Biochemist: How does a nanobody grip a site where small, nonpolar side chains lie among charged ones and exposed backbone at the ends of helices? The target is a helix-turn-helix domain protein from Rhodomicrobium.

Target: MPDKSLSSETSPAEPPKRKRALPVLAKKRAPDSQPEREIFARNLRKSRIDAGLSQRELAAVTGIAQAHISELENAMHNVCIDTMVKLAQAMRKPLFQMFQP

Starting nanobody: EVQLLESGGGLVQPGGSLRLSCAASGRTSRIAFMAWFRQAPGKERELVSEITVGGRTYYADSVKGRFTISRDNSKNTLYLQMNSLKPEDTAVYYCNAEGVEFIGTVQYWGQGTLVTVSS

Here is the predicted structure of the unmutated complex.
């Protein structure tokens, strides 16, 4: 027997919010990613290609492992500010440009 | 920790050619850019051409089509082929390298080689 008075999820009566709640769960679309990390990753890849550098070449000049550069370009890791600066310097980019959308 | 030594300068007539070389030695693995600058008497030093370790190049407008920068990574040597030389190309030419260090970047300079274009 379907019970819907409920249509339970019957929306109207629910102003909850005390928020319950946790509408936060409704944001699960990107719970573990941060826009800045994704922006940095895209700018890193674009800037590297614009500078004519392979990941391996960028690794050699910065001393950062090539695998790490690959992970950063795929937004798979946090990156500390010293690493961001070193990468940006190798490509002659001011750091703020690495965060422009 | 990186030393740069230029060679190949000299006297040449207008329309002639010269090839400059810059041998880099020392801890060259962190060099991301190498370049040629020049300074004519009474003028500021200016960028002539630059090359990344990946081979991307830049040329000042005044030398485009006449000069060619190249790099031999196996010999750590930078070259500048200068063709169709003009009197206004007369200058001391400096090799430059920019390395990425643990803190910031460092620029290294050679001592320069004189190029005179005169009839």

Structural biologist: The structures and binding effects are all computed rather than measured, and may be mistaken. In sequential numbering, binder Glu50 and Glu98 form salt bridges with target Arg92. Binder Phe33, Val100 and Thr105 cover the target's Gln89 to Arg92 stretch, Arg30 and Ala32 meet its Val61, and Thr52 and Arg56 hydrogen-bond to its backbone.

Biochemist: Is it true that Ser29→Gly + Glu98→Leu would leave binding unaffected?

Structural biologist: No, predicted binding drops, and no reliable pose emerges. Leucine cannot keep the salt bridge to target Arg92, a plausible cause, though glycine could also loosen CDR1.

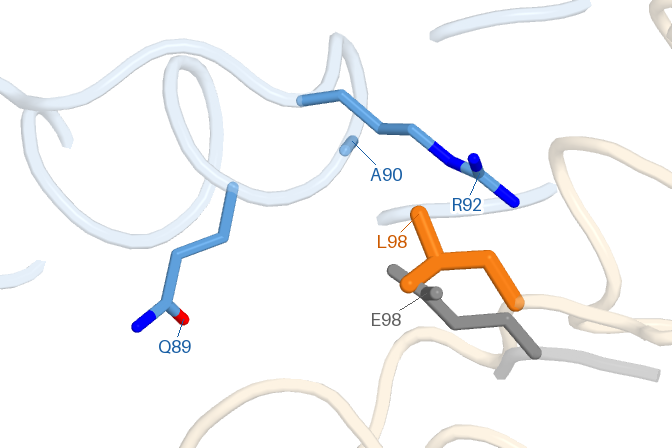
Glu98→Leu near target Gln89, Ala90 and Arg92, with the old side chain gray, the new one orange and target residues blue. Only one of the repeated predictions is pictured each time, with dashes for its possible hydrogen bonds; the description keeps to bonds found in a majority of the models.

Biochemist: True or false: compared with the start, Phe102→Leu changes binding very little.

Structural biologist: True, as modelled. Either side chain at this CDR3 position only grazes target Lys86, so little seems at stake. The starting design stays.

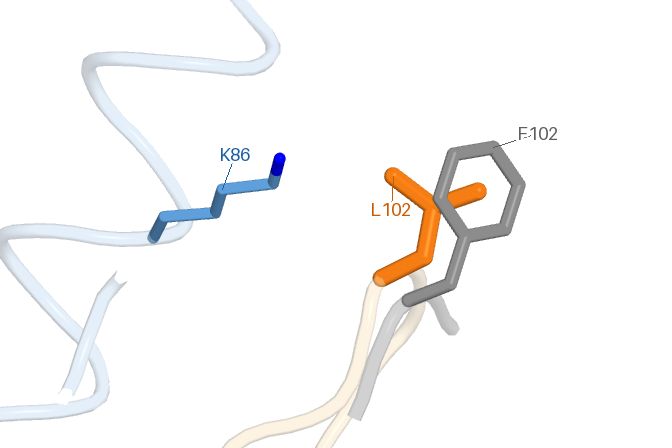
Phe102→Leu beside target Lys86, with the old binder laid onto the new pose.

Biochemist: Does Val100→Ile + Phe102→His lose or gain affinity?

Structural biologist: It gains predicted affinity, and both substitutions carry forward. In CDR3, valine rests on target Ala90, while the longer isoleucine also reaches Lys86 and Gln89. His102 still only brushes the target, so isoleucine is the likelier contributor, though this mutant cannot separate them.

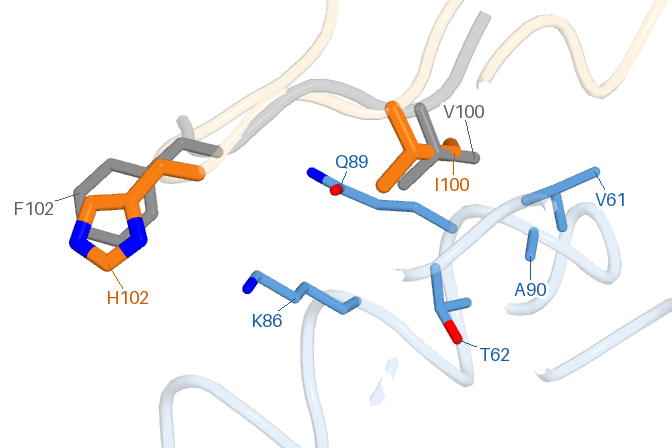
Val100→Ile + Phe102→His with target Lys86, Gln89 and Ala90.

Biochemist: Judge Ser29→Leu + Thr105→Glu: does binding drop?

Structural biologist: Yes, it is predicted to drop sharply, with no dependable pose. Binder Ser29 skims target Ala60 and Val61, while Thr105 in CDR3 lies against target Gln89. Either the added bulk or the new charge could be responsible.

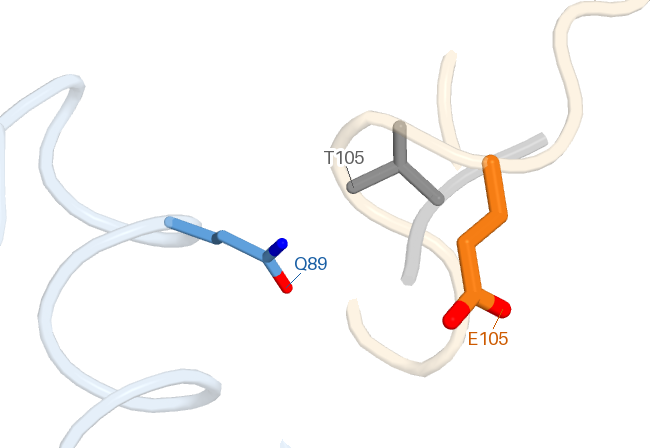
Thr105→Glu beside target Gln89, laid onto the earlier pose.

Biochemist: What happens to affinity with Ser29→Trp + Glu50→Asp?

Structural biologist: Computed affinity falls, and the binder's placement becomes uncertain. Aspartate keeps the charge in CDR2 but is a carbon shorter, perhaps too short for target Arg92. The bulky tryptophan may also interfere.

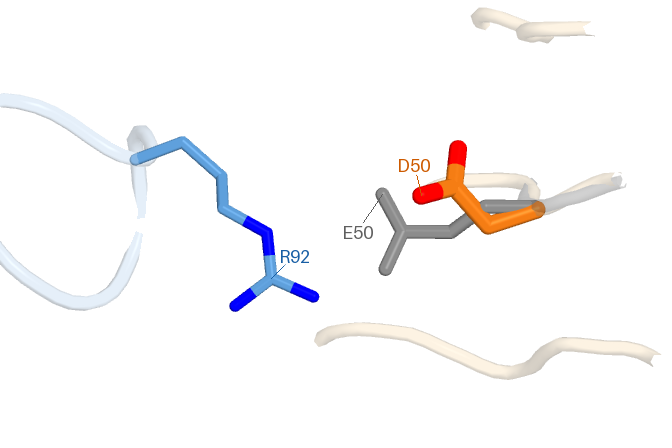
Glu50→Asp beside target Arg92, laid onto the earlier pose.

Biochemist: Would Phe33→Tyr + Arg56→Lys bind more weakly than the best design so far, or more strongly?

Structural biologist: More strongly, by prediction, and both are kept. Tyrosine in CDR1 still leans on target Arg92 and adds a hydrogen bond to the backbone of Ala90, presumably through its hydroxyl. Lysine in CDR2 preserves the bond to target Asp50's backbone. The pair comes out ahead although binder Val53 and Ile100 lose some packing.

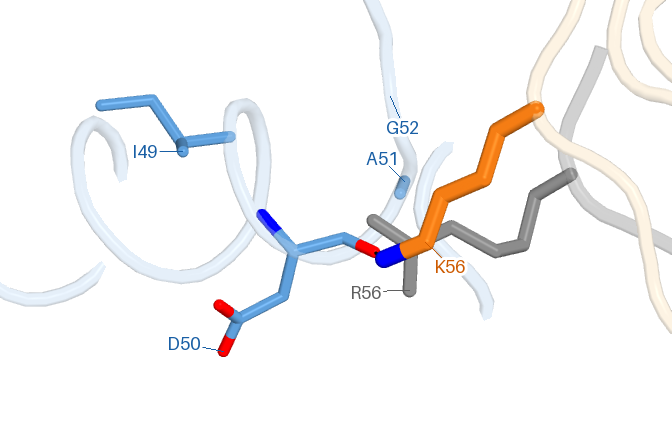
Arg56→Lys with target Asp50, Ala51 and Gly52.

Biochemist: Is it true that Val53→Phe + Ile100→Val would leave binding unaffected?

Structural biologist: No, modelled binding drops. Phenylalanine in CDR2 extends the contact from target Glu57 to Ala60 and Val61, but valine at binder position 100 loses target Val61 and keeps only Ala90. Shortening that side chain may cost more than the ring supplies.

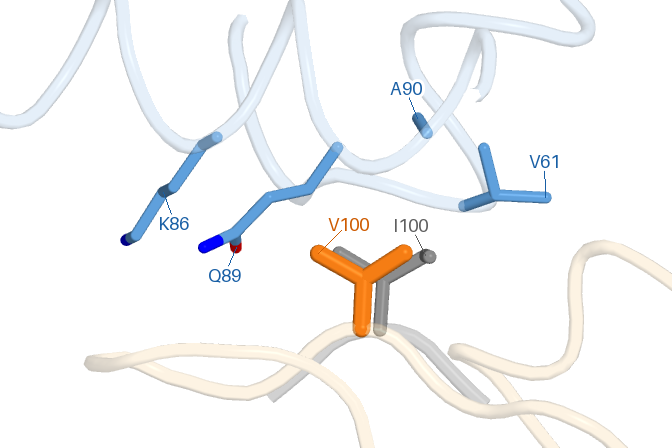
Ile100→Val with target Val61, Lys86, Gln89 and Ala90.

Biochemist: True or false: Lys56→Phe changes binding very little.

Structural biologist: False; predicted binding deteriorates. The ring lies along target Asp50, Ala51 and Gly52, but the backbone hydrogen bond disappears, as does a positive charge near the aspartate. Extra packing apparently cannot replace that polar match.

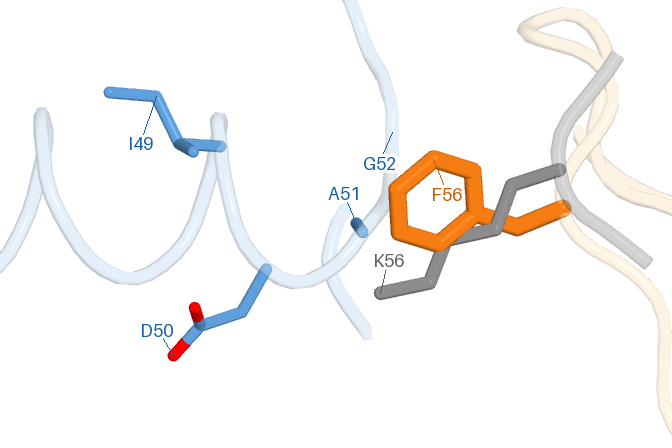
Lys56→Phe with target Asp50, Ala51 and Gly52.

Biochemist: Does Glu50→Ser + Thr52→Ile lose or gain affinity?

Structural biologist: It loses a great deal of computed affinity and has no convincing pose. Serine cannot form a salt bridge with target Arg92, and isoleucine puts nonpolar bulk where CDR2's threonine now lightly touches target Ala51, Gly52 and Leu53. Both could hurt.

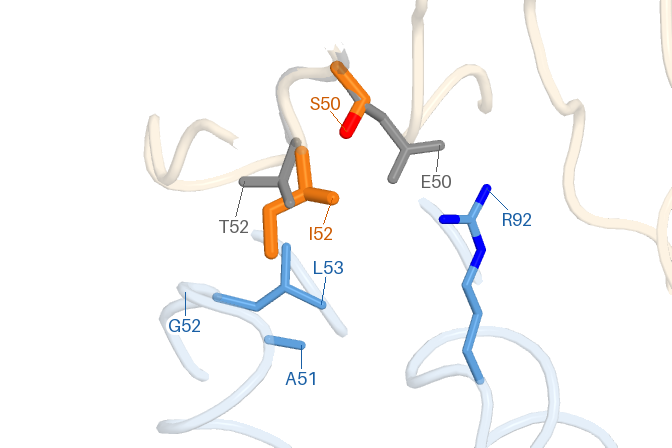
Glu50→Ser + Thr52→Ile near target Ala51, Gly52, Leu53 and Arg92, laid onto the earlier pose.

Biochemist: Judge Ile100→Asn: does binding drop?

Structural biologist: Yes, steeply in the prediction, leaving no trustworthy pose. Isoleucine sits against target Val61 and Ala90, and asparagine is similar in size but polar. As the only substitution, it suggests that this patch needs a hydrophobic partner.

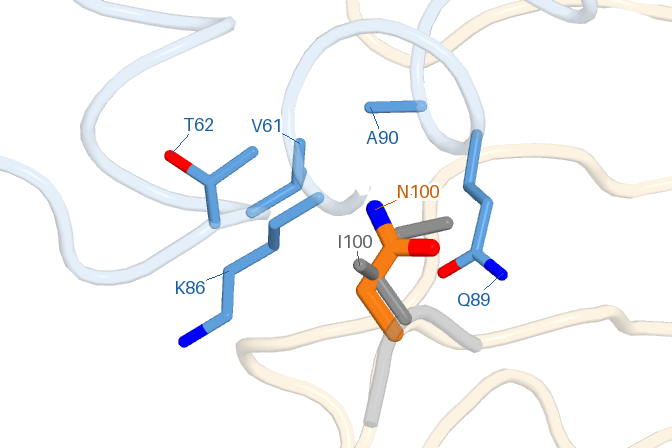
Ile100→Asn near target Val61 and Ala90, laid onto the earlier pose.

Biochemist: What happens to affinity with Thr52→Asn + Val53→Phe?

Structural biologist: Predicted affinity rises, and both carry forward. Asparagine turns a glancing contact into a hydrogen bond with target Ala51's backbone, while phenylalanine again spreads from target Glu57 onto Ala60 and Val61. Binder Ile100 trades target Val61 for Lys86, and binder Arg30 and Tyr33 gain packing. The same ring appeared in a losing mutant, so its companions seem to matter.

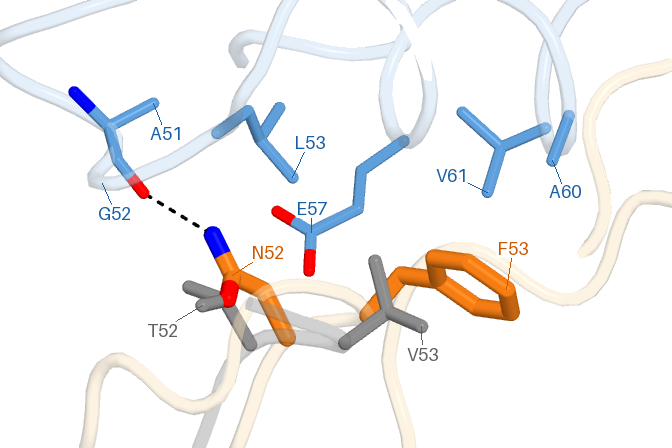
Thr52→Asn + Val53→Phe with target Ala51, Glu57, Ala60 and Val61.

Biochemist: Would Lys56→Leu + Glu98→Asp bind more weakly or more strongly?

Structural biologist: More weakly, as modelled. Aspartate retains the salt bridge to target Arg92, whereas leucine stays against target Ala51 but loses the bond to Asp50's backbone. That echoes phenylalanine at binder position 56, although the shorter acid may contribute.

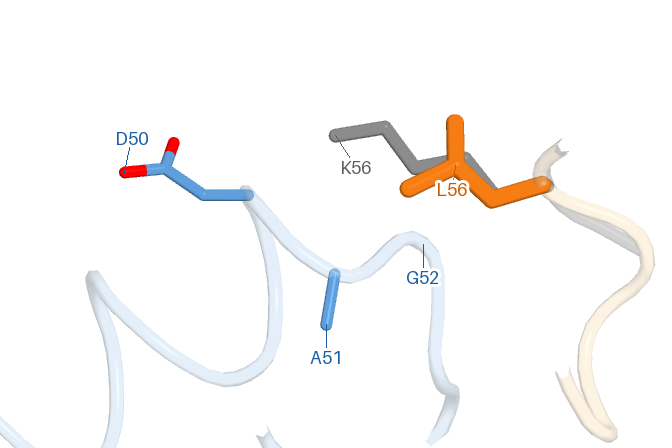
Lys56→Leu with target Asp50, Ala51 and Gly52.

Biochemist: Is it true that Glu50→His + Phe53→Trp would leave binding unaffected?

Structural biologist: No, expected binding plunges, and the pose is unresolved. Mostly neutral histidine is a poor substitute for an acid beside target Arg92, and tryptophan may be too large where phenylalanine meets the target helix at Glu57, Ala60 and Val61.

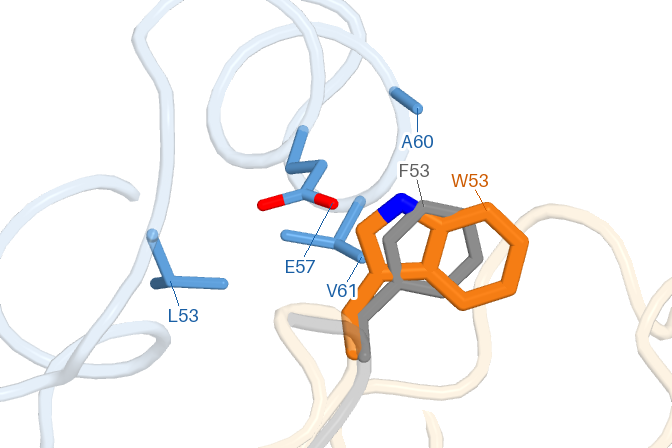
Phe53→Trp near target Glu57, Ala60 and Val61, laid onto the earlier pose.

Biochemist: True or false: compared with the best design so far, Gly99→Arg changes binding very little.

Structural biologist: False; predicted binding improves, and arginine is kept. Neither residue at this CDR3 position holds a steady contact with the target, and binder Arg30, Tyr33 and Ile100 each lose some packing. The contacts do not explain this gain.

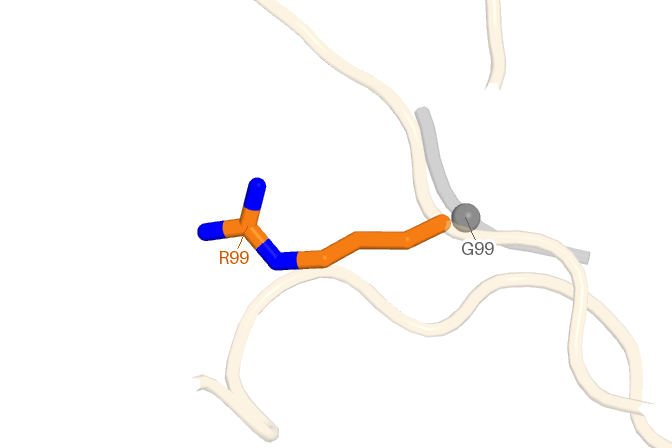
Gly99→Arg, with no target residue close enough to be drawn.

Biochemist: Does Tyr33→Glu + Asn52→Ile lose or gain affinity?

Structural biologist: It loses heavily in the prediction and cannot be placed reliably. The ring that rests on target Arg92 and bonds to Ala90's backbone is gone, and isoleucine's side chain cannot hydrogen-bond to target Ala51. Either loss might account for it.

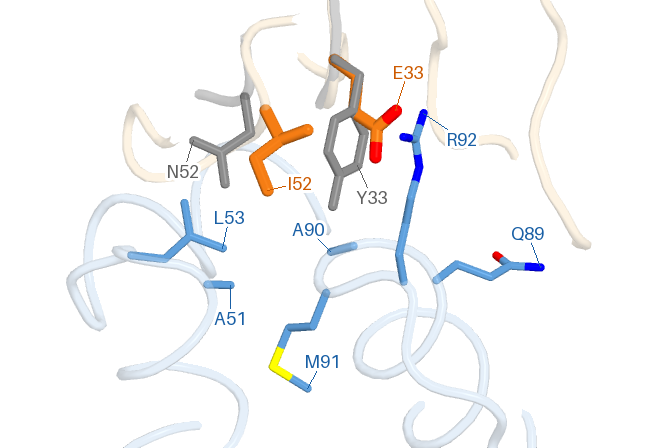
Tyr33→Glu + Asn52→Ile near target Ala51, Ala90 and Arg92, laid onto the earlier pose.

Biochemist: Judge Tyr33→Asn + Phe53→Pro: does binding drop?

Structural biologist: Yes, computed binding drops severely, with no settled pose. The mutant removes the rings covering target Arg92 and the helix around Ala60, and proline may also distort CDR2.

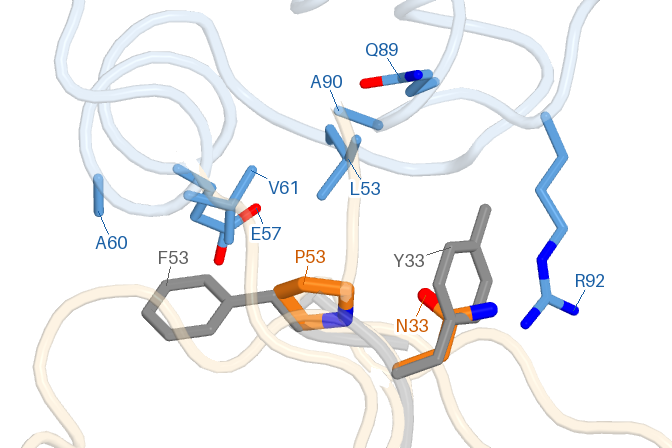
Tyr33→Asn + Phe53→Pro near target Glu57, Ala60, Val61, Ala90 and Arg92, laid onto the earlier pose.

Biochemist: Which design is best overall?

Structural biologist: The one carrying Phe33→Tyr + Thr52→Asn + Val53→Phe + Arg56→Lys + Gly99→Arg + Val100→Ile + Phe102→His. It is predicted to bind far better than the start, with a confidently modelled interface.

Final nanobody: EVQLLESGGGLVQPGGSLRLSCAASGRTSRIAYMAWFRQAPGKERELVSEINFGGKTYYADSVKGRFTISRDNSKNTLYLQMNSLKPEDTAVYYCNAERIEHIGTVQYWGQGTLVTVSS

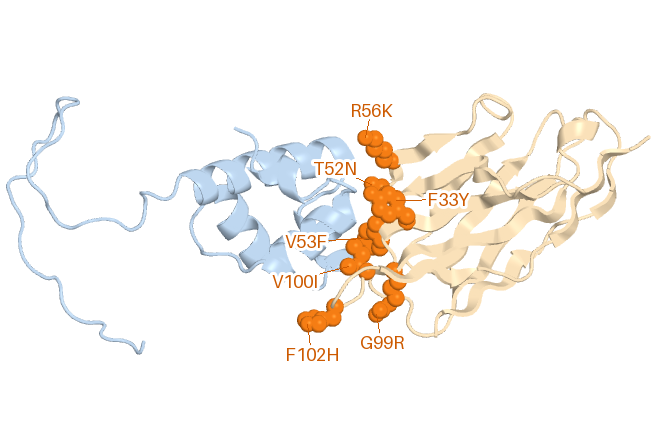
The whole final complex, with the target pale blue, the binder pale orange and side chains that differ from the start as orange spheres.

Biochemist: So what does this target want from a binder?

Structural biologist: The predictions favor glutamates at binder positions 50 and 98 to pair with target Arg92, and Tyr33 to lie against that arginine while bonding to target Ala90's backbone. They favor hydrogen-bond donors, Asn52 and Lys56, for the target backbone at Ala51 and Asp50. Hydrophobic Phe53 suits target Ala60 and Val61, and Ile100 suits target Ala90, with binder Thr105 nearby on target Gln89. Binder Arg99 helps for no evident reason.

They most directly disfavor a polar side chain like asparagine at binder position 100 and a nonpolar one like phenylalanine at 56. Removing either acid, losing the aromatic rings or putting isoleucine at 52 also looks costly, though that evidence comes only from paired substitutions.